Mutating a minibinder against a viral tail protein

The target is a tail protein from a viral metagenome, or possibly one domain of it.

Target sequence: MSLYFNWTTSNIVAATSTTVGVEADLGENCDFVQVILPALNSCTISVQVSDQSSGTFQALGSSITTATTTGAYSTMFKLGGYRYIKIICSAAQSNATIKVRGMKI

Starting binder: SIQKAVANAQENELKSADEAIKLLEKLVKEKSGEDRKISKRVLKAMKKAKSKGDYREARNIIRDILLKESDKISNFVMAAIALIYGLADKLQ

Here is the predicted structure of the unmutated complex.
């Protein structure tokens, strides 16, 4: 079995301040999520997690990274065994596609 | 840039130990602190594995780093190290 699950998206819809991505299903409880960011308005990126689809999402504590306007770069978050995620941008964004993929090791 | 190289490797997967070693050499060159120290440990393991033609030890070293030491490194370096793990796991 591959260490990586299929690529999917946590697409963001334009918002005025904090922008929350659509729920992404990683397909399994994953140890990590790999993320490819498009060009974004400069912001911080964090992840919320849940063990239930459409459930209550919780922040991952201090797990954050910085996005830039240059686009097309990668990051990764340690999840600790969650299947459902949302990507959070700390600032207003246009509609964008954020690619995500779970990893179980 | 190293950022674009890692993003490309995420989408297209690393193809060979040589490609992985080149990426790790760039990380060691460009990073400092724990990011650099951990990149050096992975580089050493992958060079040894290539020389031996056996990736089991390297795969185990990298897995332990991701599980036990990922809080010591940046999210970017963690993403890069995870790609090296995926290659080592395929090659074992």
């Amino acid at each position: 079995m591959s260490l990586y699950f299929n690529w999917t998206t946590s697409n963001i819809v334009a918002a005025t301040s904090t922008t929350v991505g659509v729920e992404a299903d990683l397909g399994e409880n994953c140890d990590f999520v790999q993320v490819i960011l498009p060009a974004l308005n400069s912001c911080t990126i964090s992840v919320q997690v849940s063990d239930q689809s459409s459930g209550t999402f919780q922040a991952l504590g201090s797990s954050i990274t910085t996005a830039t306007t240059t686009g097309a770069y990668s990051t990764m978050f340690k999840l600790g065994g969650y299947r459902y995620i949302k990507i959070i941008c700390s600032a207003a964004q246009s509609n964008a596609t954020i690619k995500v993929r779970g990893m179980k090791i | 840039s190293i950022q674009k190289a890692v993003a490309n490797a995420q989408e297209n997967e690393l193809k060979s130990a040589d490609e992985a070693i080149k990426l790790l050499e760039k990380l060691v060159k460009e990073k400092s602190g724990e990011d650099r120290k951990i990149s050096k440990r992975v580089l050493k393991a992958m060079k040894k594995a290539k020389s031996k033609g056996d990736y089991r030890e390297a795969r185990n070293i990298i897995r332990d780093i991701l599980l036990k030491e990922s809080d010591k490194i940046s999210n970017f370096v963690m993403a890069a190290i995870a790609l090296i793990y995926g290659l080592a796991d395929k090659l074992q």

All structures and binding changes here are computed by a model, not measured.

The first design combines Gln10Thr, Leu67Tyr, Ala79Phe and Ala82Leu. In binder helix 1, Gln10 touches target Trp7, Ile36, Ser74 and Arg101. Leu67, in helix 4, meets target Lys78 and Ile105, while both alanines, in helix 5, rest on target Met76. The prediction is a large regression, so the starting binder remains the parent for further mutation. Thr10 hardly reaches the target, and although the larger side chains find new neighbors, binder Glu11 loses its salt bridge to target Lys99. Lost reach and crowding could both contribute.

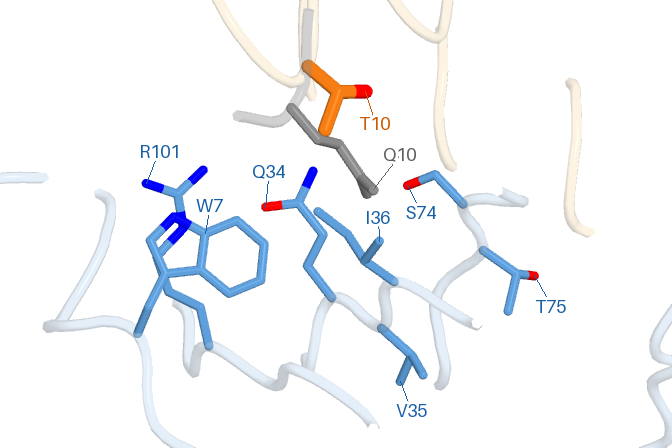
Gln10Thr near target Trp7, Ile36, Ser74 and Arg101, with the old side chain gray, the new one orange and target residues blue. The close-ups each come from a single predicted structure, whose polar contacts are dashed; the description keeps to bonds found in a majority of the models.

Next come Ala7Val and Glu13Asp. Binder Ala7, in helix 1, touches target Ala72, and Glu13, in a loop, has no lasting contact. The binder is now predicted to bind more readily, and this design becomes the parent. Val7 spreads onto target Ile36, Tyr73 and Ser74, while Asp13 forms a salt bridge with target Arg101. Either the fuller packing or the charge pairing could explain the gain.

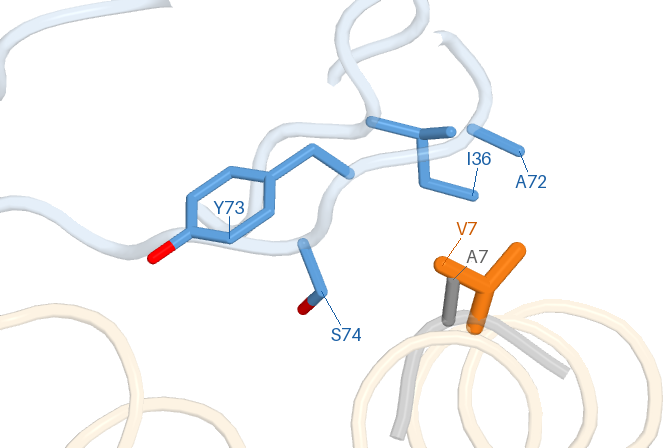
Ala7Val beside target Ile36, Ala72, Tyr73 and Ser74.

Gln3Glu and Gln10Arg both alter helix 1, where Gln3 lies against target Tyr73 and Gln10 hydrogen-bonds with target Trp7, Ser74 and Arg101. Think of the pair as a large predicted downgrade, leaving the parent in place. Glu3 keeps its contact, but Arg10 loses those hydrogen bonds and brings a positive charge near target Arg101, which probably repels it.

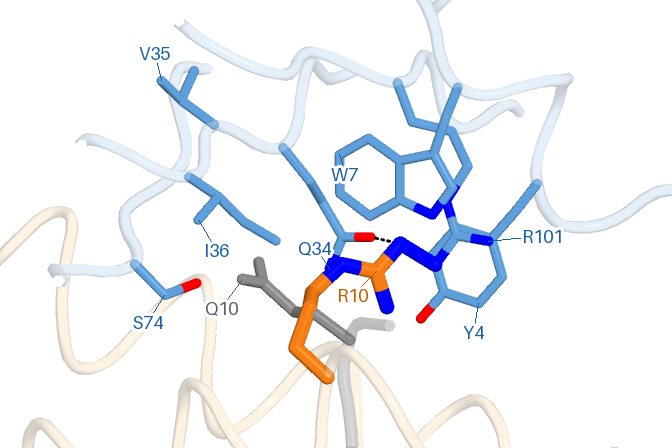
Gln10Arg near target Trp7, Gln34, Ile36 and Arg101.

Gln3Ile alone replaces the binder's polar contact with target Tyr73 by a branched hydrocarbon. Predicted binding shows essentially no change, and the parent stays. Ile3 sits on the same ring, so extra hydrophobicity seems to add little here.

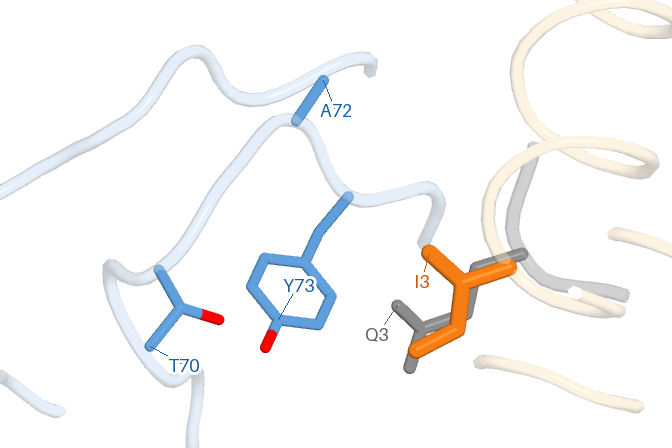
Gln3Ile beside target Ala72 and Tyr73.

The next design pairs Leu66Met with Asn75Gly. Leu66, in helix 4, packs against target Phe32 and Ile105, and Asn75, in helix 5, hydrogen-bonds to the backbone of target Met76. The binder is expected to bind about as before, and neither mutation is kept. Met66 preserves the hydrophobic contacts and adds target Met103, while Gly75 bonds to target Met76 through its own backbone. Each apparently covers the old residue's role.

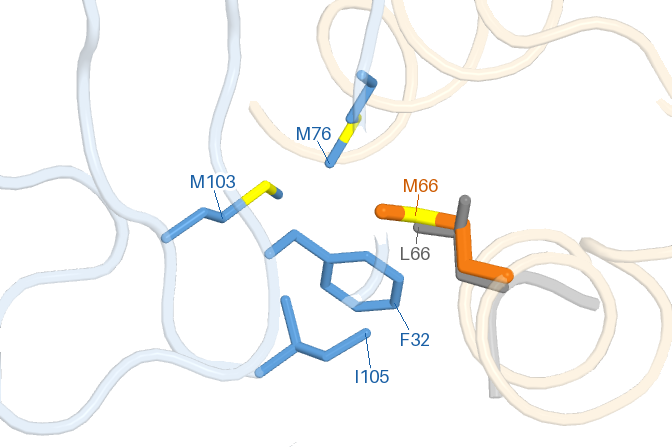
Leu66Met among target Phe32, Met103 and Ile105.

Gln3Val puts a shorter side chain where binder Gln3 meets target Tyr73. Treat it as neutral for predicted binding, with the parent retained. Val3 also reaches the tyrosine, suggesting that this contact depends little on side-chain identity.

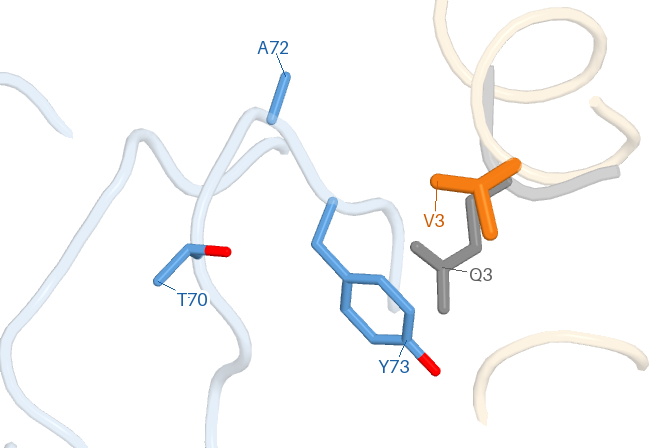
Gln3Val beside target Ala72 and Tyr73.

Leu66Trp and Ala79Tyr introduce aromatic rings where binder Leu66 touches target Phe32 and Ile105, and Ala79 touches target Thr75 and Met76. The model predicts a large regression, so the parent stands. It cannot place this binder reliably, leaving no contacts to interpret. Either ring may be too bulky.

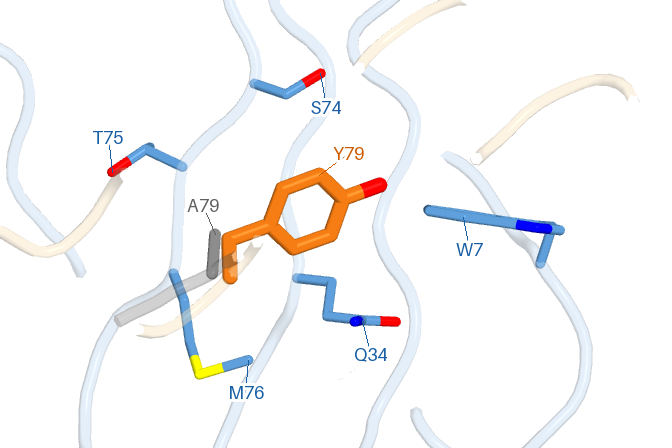
Ala79Tyr near target Ser74, Thr75 and Met76.

Asn75Trp and Ala79Leu enlarge two helix 5 residues, both in contact with target Met76. This binder is predicted to bind far less readily and is set aside. Trp75 packs against target Ile64 and Tyr73 through Thr75 but lacks the hydrogen bond to Met76, and Leu79 reaches target Gln34. Binder Gln3 and Val7 both lose contacts, so the added bulk may be displacing helix 1.

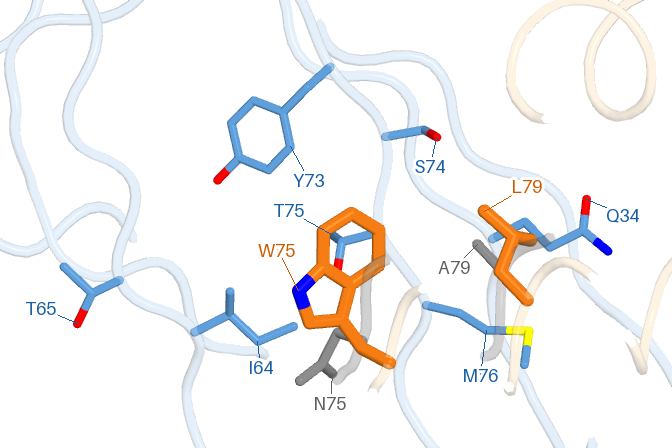
Asn75Trp and Ala79Leu near target Gln34, Ile64, Tyr73, Thr75 and Met76.

Ala82Gly removes a methyl group from helix 5. Binder Ala82 packs against target Met76 and Met103, and its backbone hydrogen-bonds to target Tyr4. Think of this as a predicted upgrade, and as the new parent. Gly82 only grazes the target, yet binder Gln3 and Val7 gain hydrogen bonds to target Ala72 and Ser74, respectively. Removing the methyl may let the whole binder settle better.

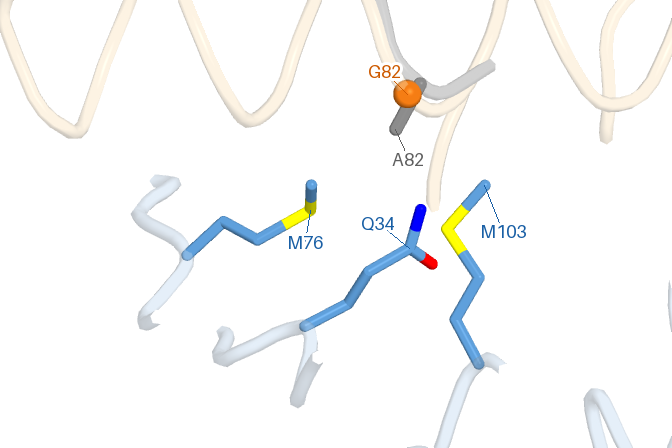
Ala82Gly near target Gln34, Met76 and Met103.

Val6Ile and Leu66Gln follow. Binder Val6, in helix 1, touches target Ser74, while Leu66 lies on target Phe32 and Ile105. The prediction is a large regression from the parent, which is retained. No dependable binding arrangement emerges. A polar amide may suit that hydrophobic patch poorly, though Ile6 could share the blame.

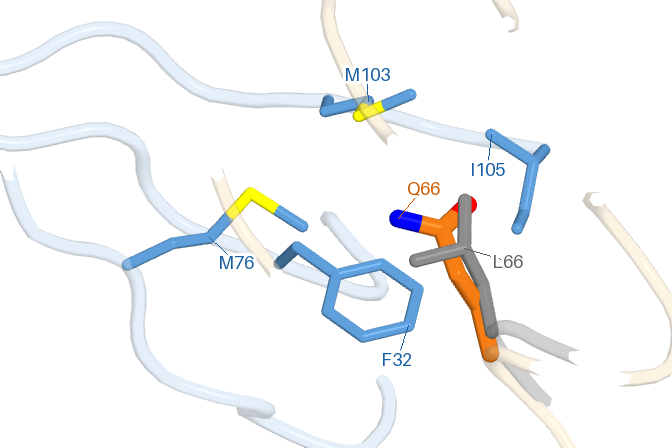
Leu66Gln, laid onto the parent's pose, near target Phe32, Met103 and Ile105.

Gly82Lys and Asp89Glu lengthen two helix 5 residues. Gly82 skims target Gln34, Met76 and Met103, and Asp89 hydrogen-bonds to target Ser2. The binder is expected to bind far less readily, so both are dropped. Its position on the target is uncertain. A long, charged lysine plausibly fits badly where glycine is favored over alanine, but its effect cannot be separated from that of Glu89.

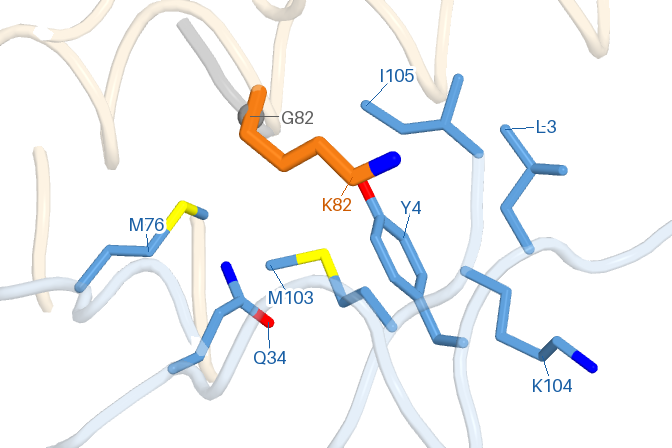
Gly82Lys near target Tyr4, Gln34, Met76 and Met103.

Another design combines Gln3Asp, Gln10Met, Phe76Leu and Gly86Gln. Binder Gln3 touches target Ala72 and Tyr73, and Gln10 contacts target Trp7, Ile36, Ser74 and Arg101. In helix 5, Phe76 lies on target Tyr73 and Ser74, while Gly86 has no steady partner. Count the set as a predicted upgrade that becomes the parent. Asp3 and Leu76 still touch target Tyr73, and Met10 trades hydrogen bonds for packing across target Trp7, Gln34, Ile36 and Ser74. Gln86 hydrogen-bonds to target Gln34 and joins binder Tyr85 and Asp89 against target Tyr4. Those new contacts may drive the gain, though no single mutation can take credit.

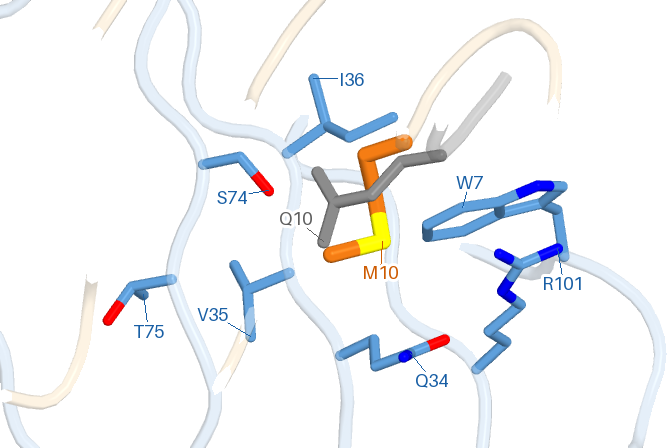
Gln10Met among target Trp7, Gln34, Ile36 and Ser74.

Arg59Gln and Leu83Lys come next. Arg59, in helix 4, hydrogen-bonds to target Ser2, and Leu83, in helix 5, brushes target Gln34 and Arg101. Predicted binding regresses sharply, and the parent stays. Gln59 loses the hydrogen bond, while Lys83 sits near the positive target Arg101. Both changes could hurt, and the second echoes the repulsion suspected for Arg10.

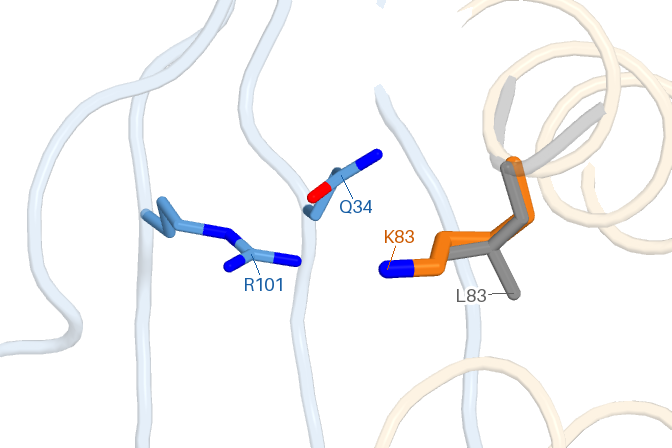
Leu83Lys near target Gln34 and Arg101.

Val7Ile adds a carbon where binder Val7 touches target Ala72, Tyr73 and Ser74. The binder is predicted to bind much as before, so valine stays. Ile7 meets the same residues, suggesting that valine already covers the available surface.

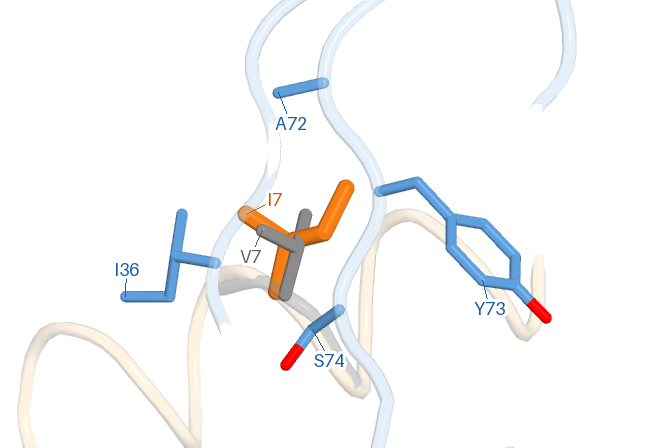
Val7Ile beside target Ala72, Tyr73 and Ser74.

Asp3Gln restores the binder's original residue next to target Tyr73. Think of it as neutral for predicted binding; the parent keeps Asp3. Gln3 makes the same contact, so Gln3Asp probably contributed little to the earlier combined gain.

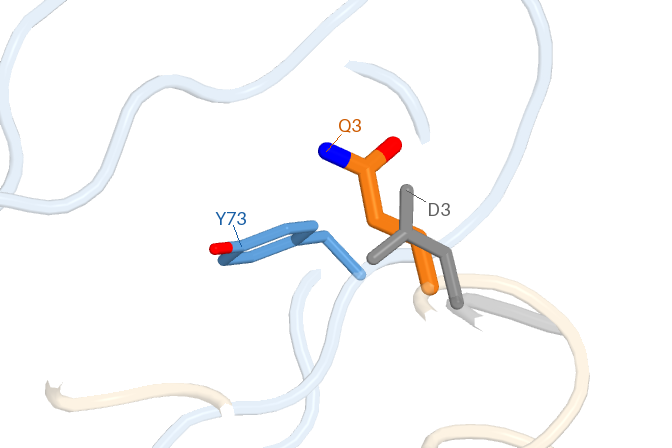
Asp3Gln beside target Tyr73.

Leu76Asn makes another binder contact with target Tyr73 polar. The model predicts no real change, and Leu76 is retained. Asn76 stays on the ring and adds a hydrogen bond to the backbone of target Ser74, perhaps offsetting the cost of shielding its amide from water.

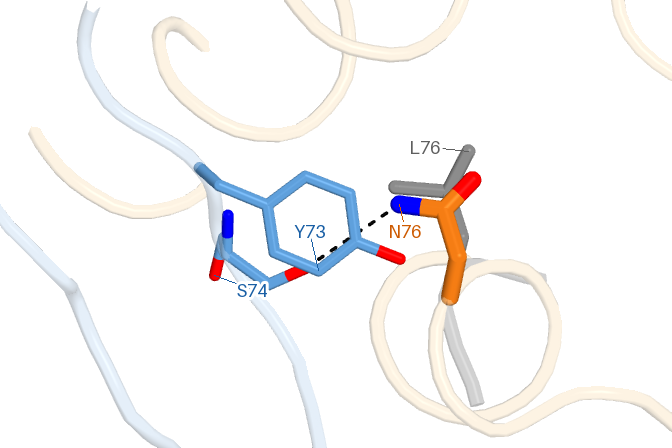
Leu76Asn beside target Tyr73 and Ser74.

Asp3Glu, Leu66Glu, Asn75Arg and Leu76Tyr arrive together. Binder Asp3 and Leu76 touch target Tyr73, Leu66 touches target Phe32 and Ile105, and Asn75 meets target Ile64 and the Met76 backbone. This binder is expected to bind far less readily, and the parent stands. The model finds no trustworthy placement. Charge on the hydrophobic patch and bulk at position 75 are plausible causes, but neither is isolated.

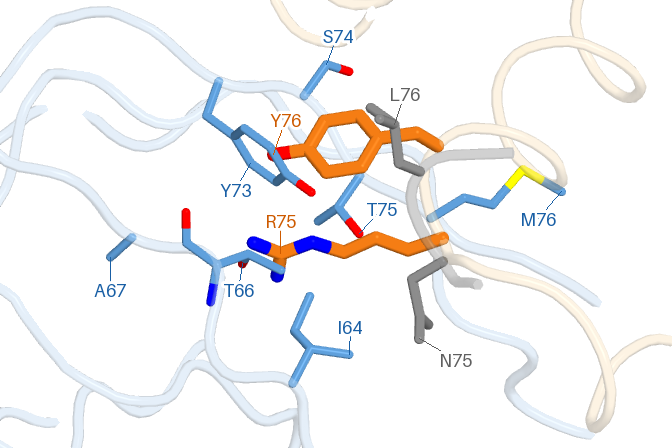
Asn75Arg and Leu76Tyr, laid onto the parent's pose, near target Ile64, Tyr73, Ser74 and Met76.

Leu67Ala trims a helix 4 residue that packs against target Phe32 and Ile105 and hydrogen-bonds through its backbone to target Lys78. Regard it as neutral for predicted binding, leaving the parent unchanged. Ala67 loses the packing but keeps the hydrogen bond, so the leucine side chain appears dispensable.

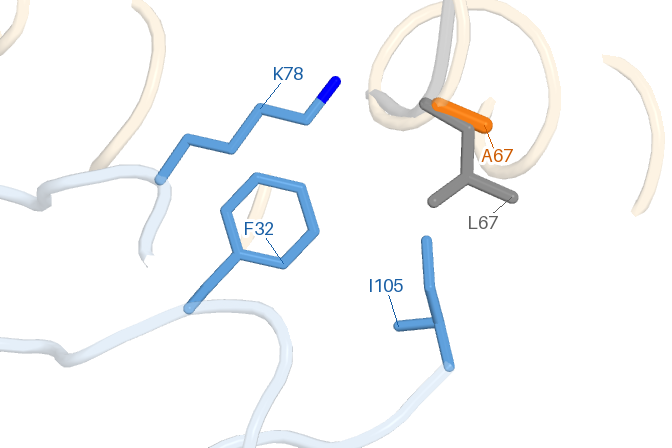
Leu67Ala near target Phe32, Lys78 and Ile105.

The best design overall carries Gln3Asp, Ala7Val, Gln10Met, Glu13Asp, Phe76Leu, Ala82Gly and Gly86Gln. It is predicted to bind far better than the starting binder, with a confidently modelled interface.

Final binder: SIDKAVVNAMENDLKSADEAIKLLEKLVKEKSGEDRKISKRVLKAMKKAKSKGDYREARNIIRDILLKESDKISNLVMAAIGLIYQLADKLQ

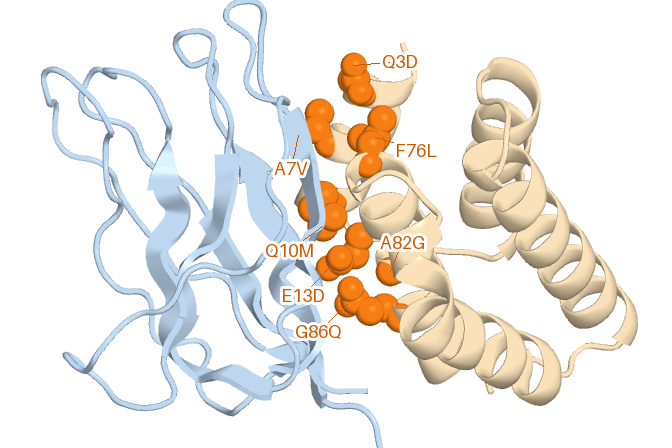
The whole final complex, with the target pale blue, the binder pale orange and side chains that differ from the start as orange spheres.

The predictions favor a binder that covers the target's strands with modestly sized side chains. At binder position 7, valine or isoleucine suits target Ala72 through Ser74, and at position 10, methionine spans target Trp7, Gln34 and Ile36. Leucine or methionine at binder position 66 suits target Phe32 and Ile105, with binder Met78 covering Phe32 and Met76. Facing target Met76, the binder does best with small residues: asparagine or glycine at 75, alanine at 79 and glycine at 82. The favored polar contacts join binder Asp13 to target Arg101, binder Arg59 and Tyr85 to target Ser2, binder Gln86 to target Gln34, and binder Asp89 to target Tyr4. Binder positions 3, 67 and 76 tolerate some variety.

The features to avoid, all inferred from combined mutations, are positive charge near target Arg101, bulk at binder positions 75, 79 and 82, and polar or very large side chains at binder position 66.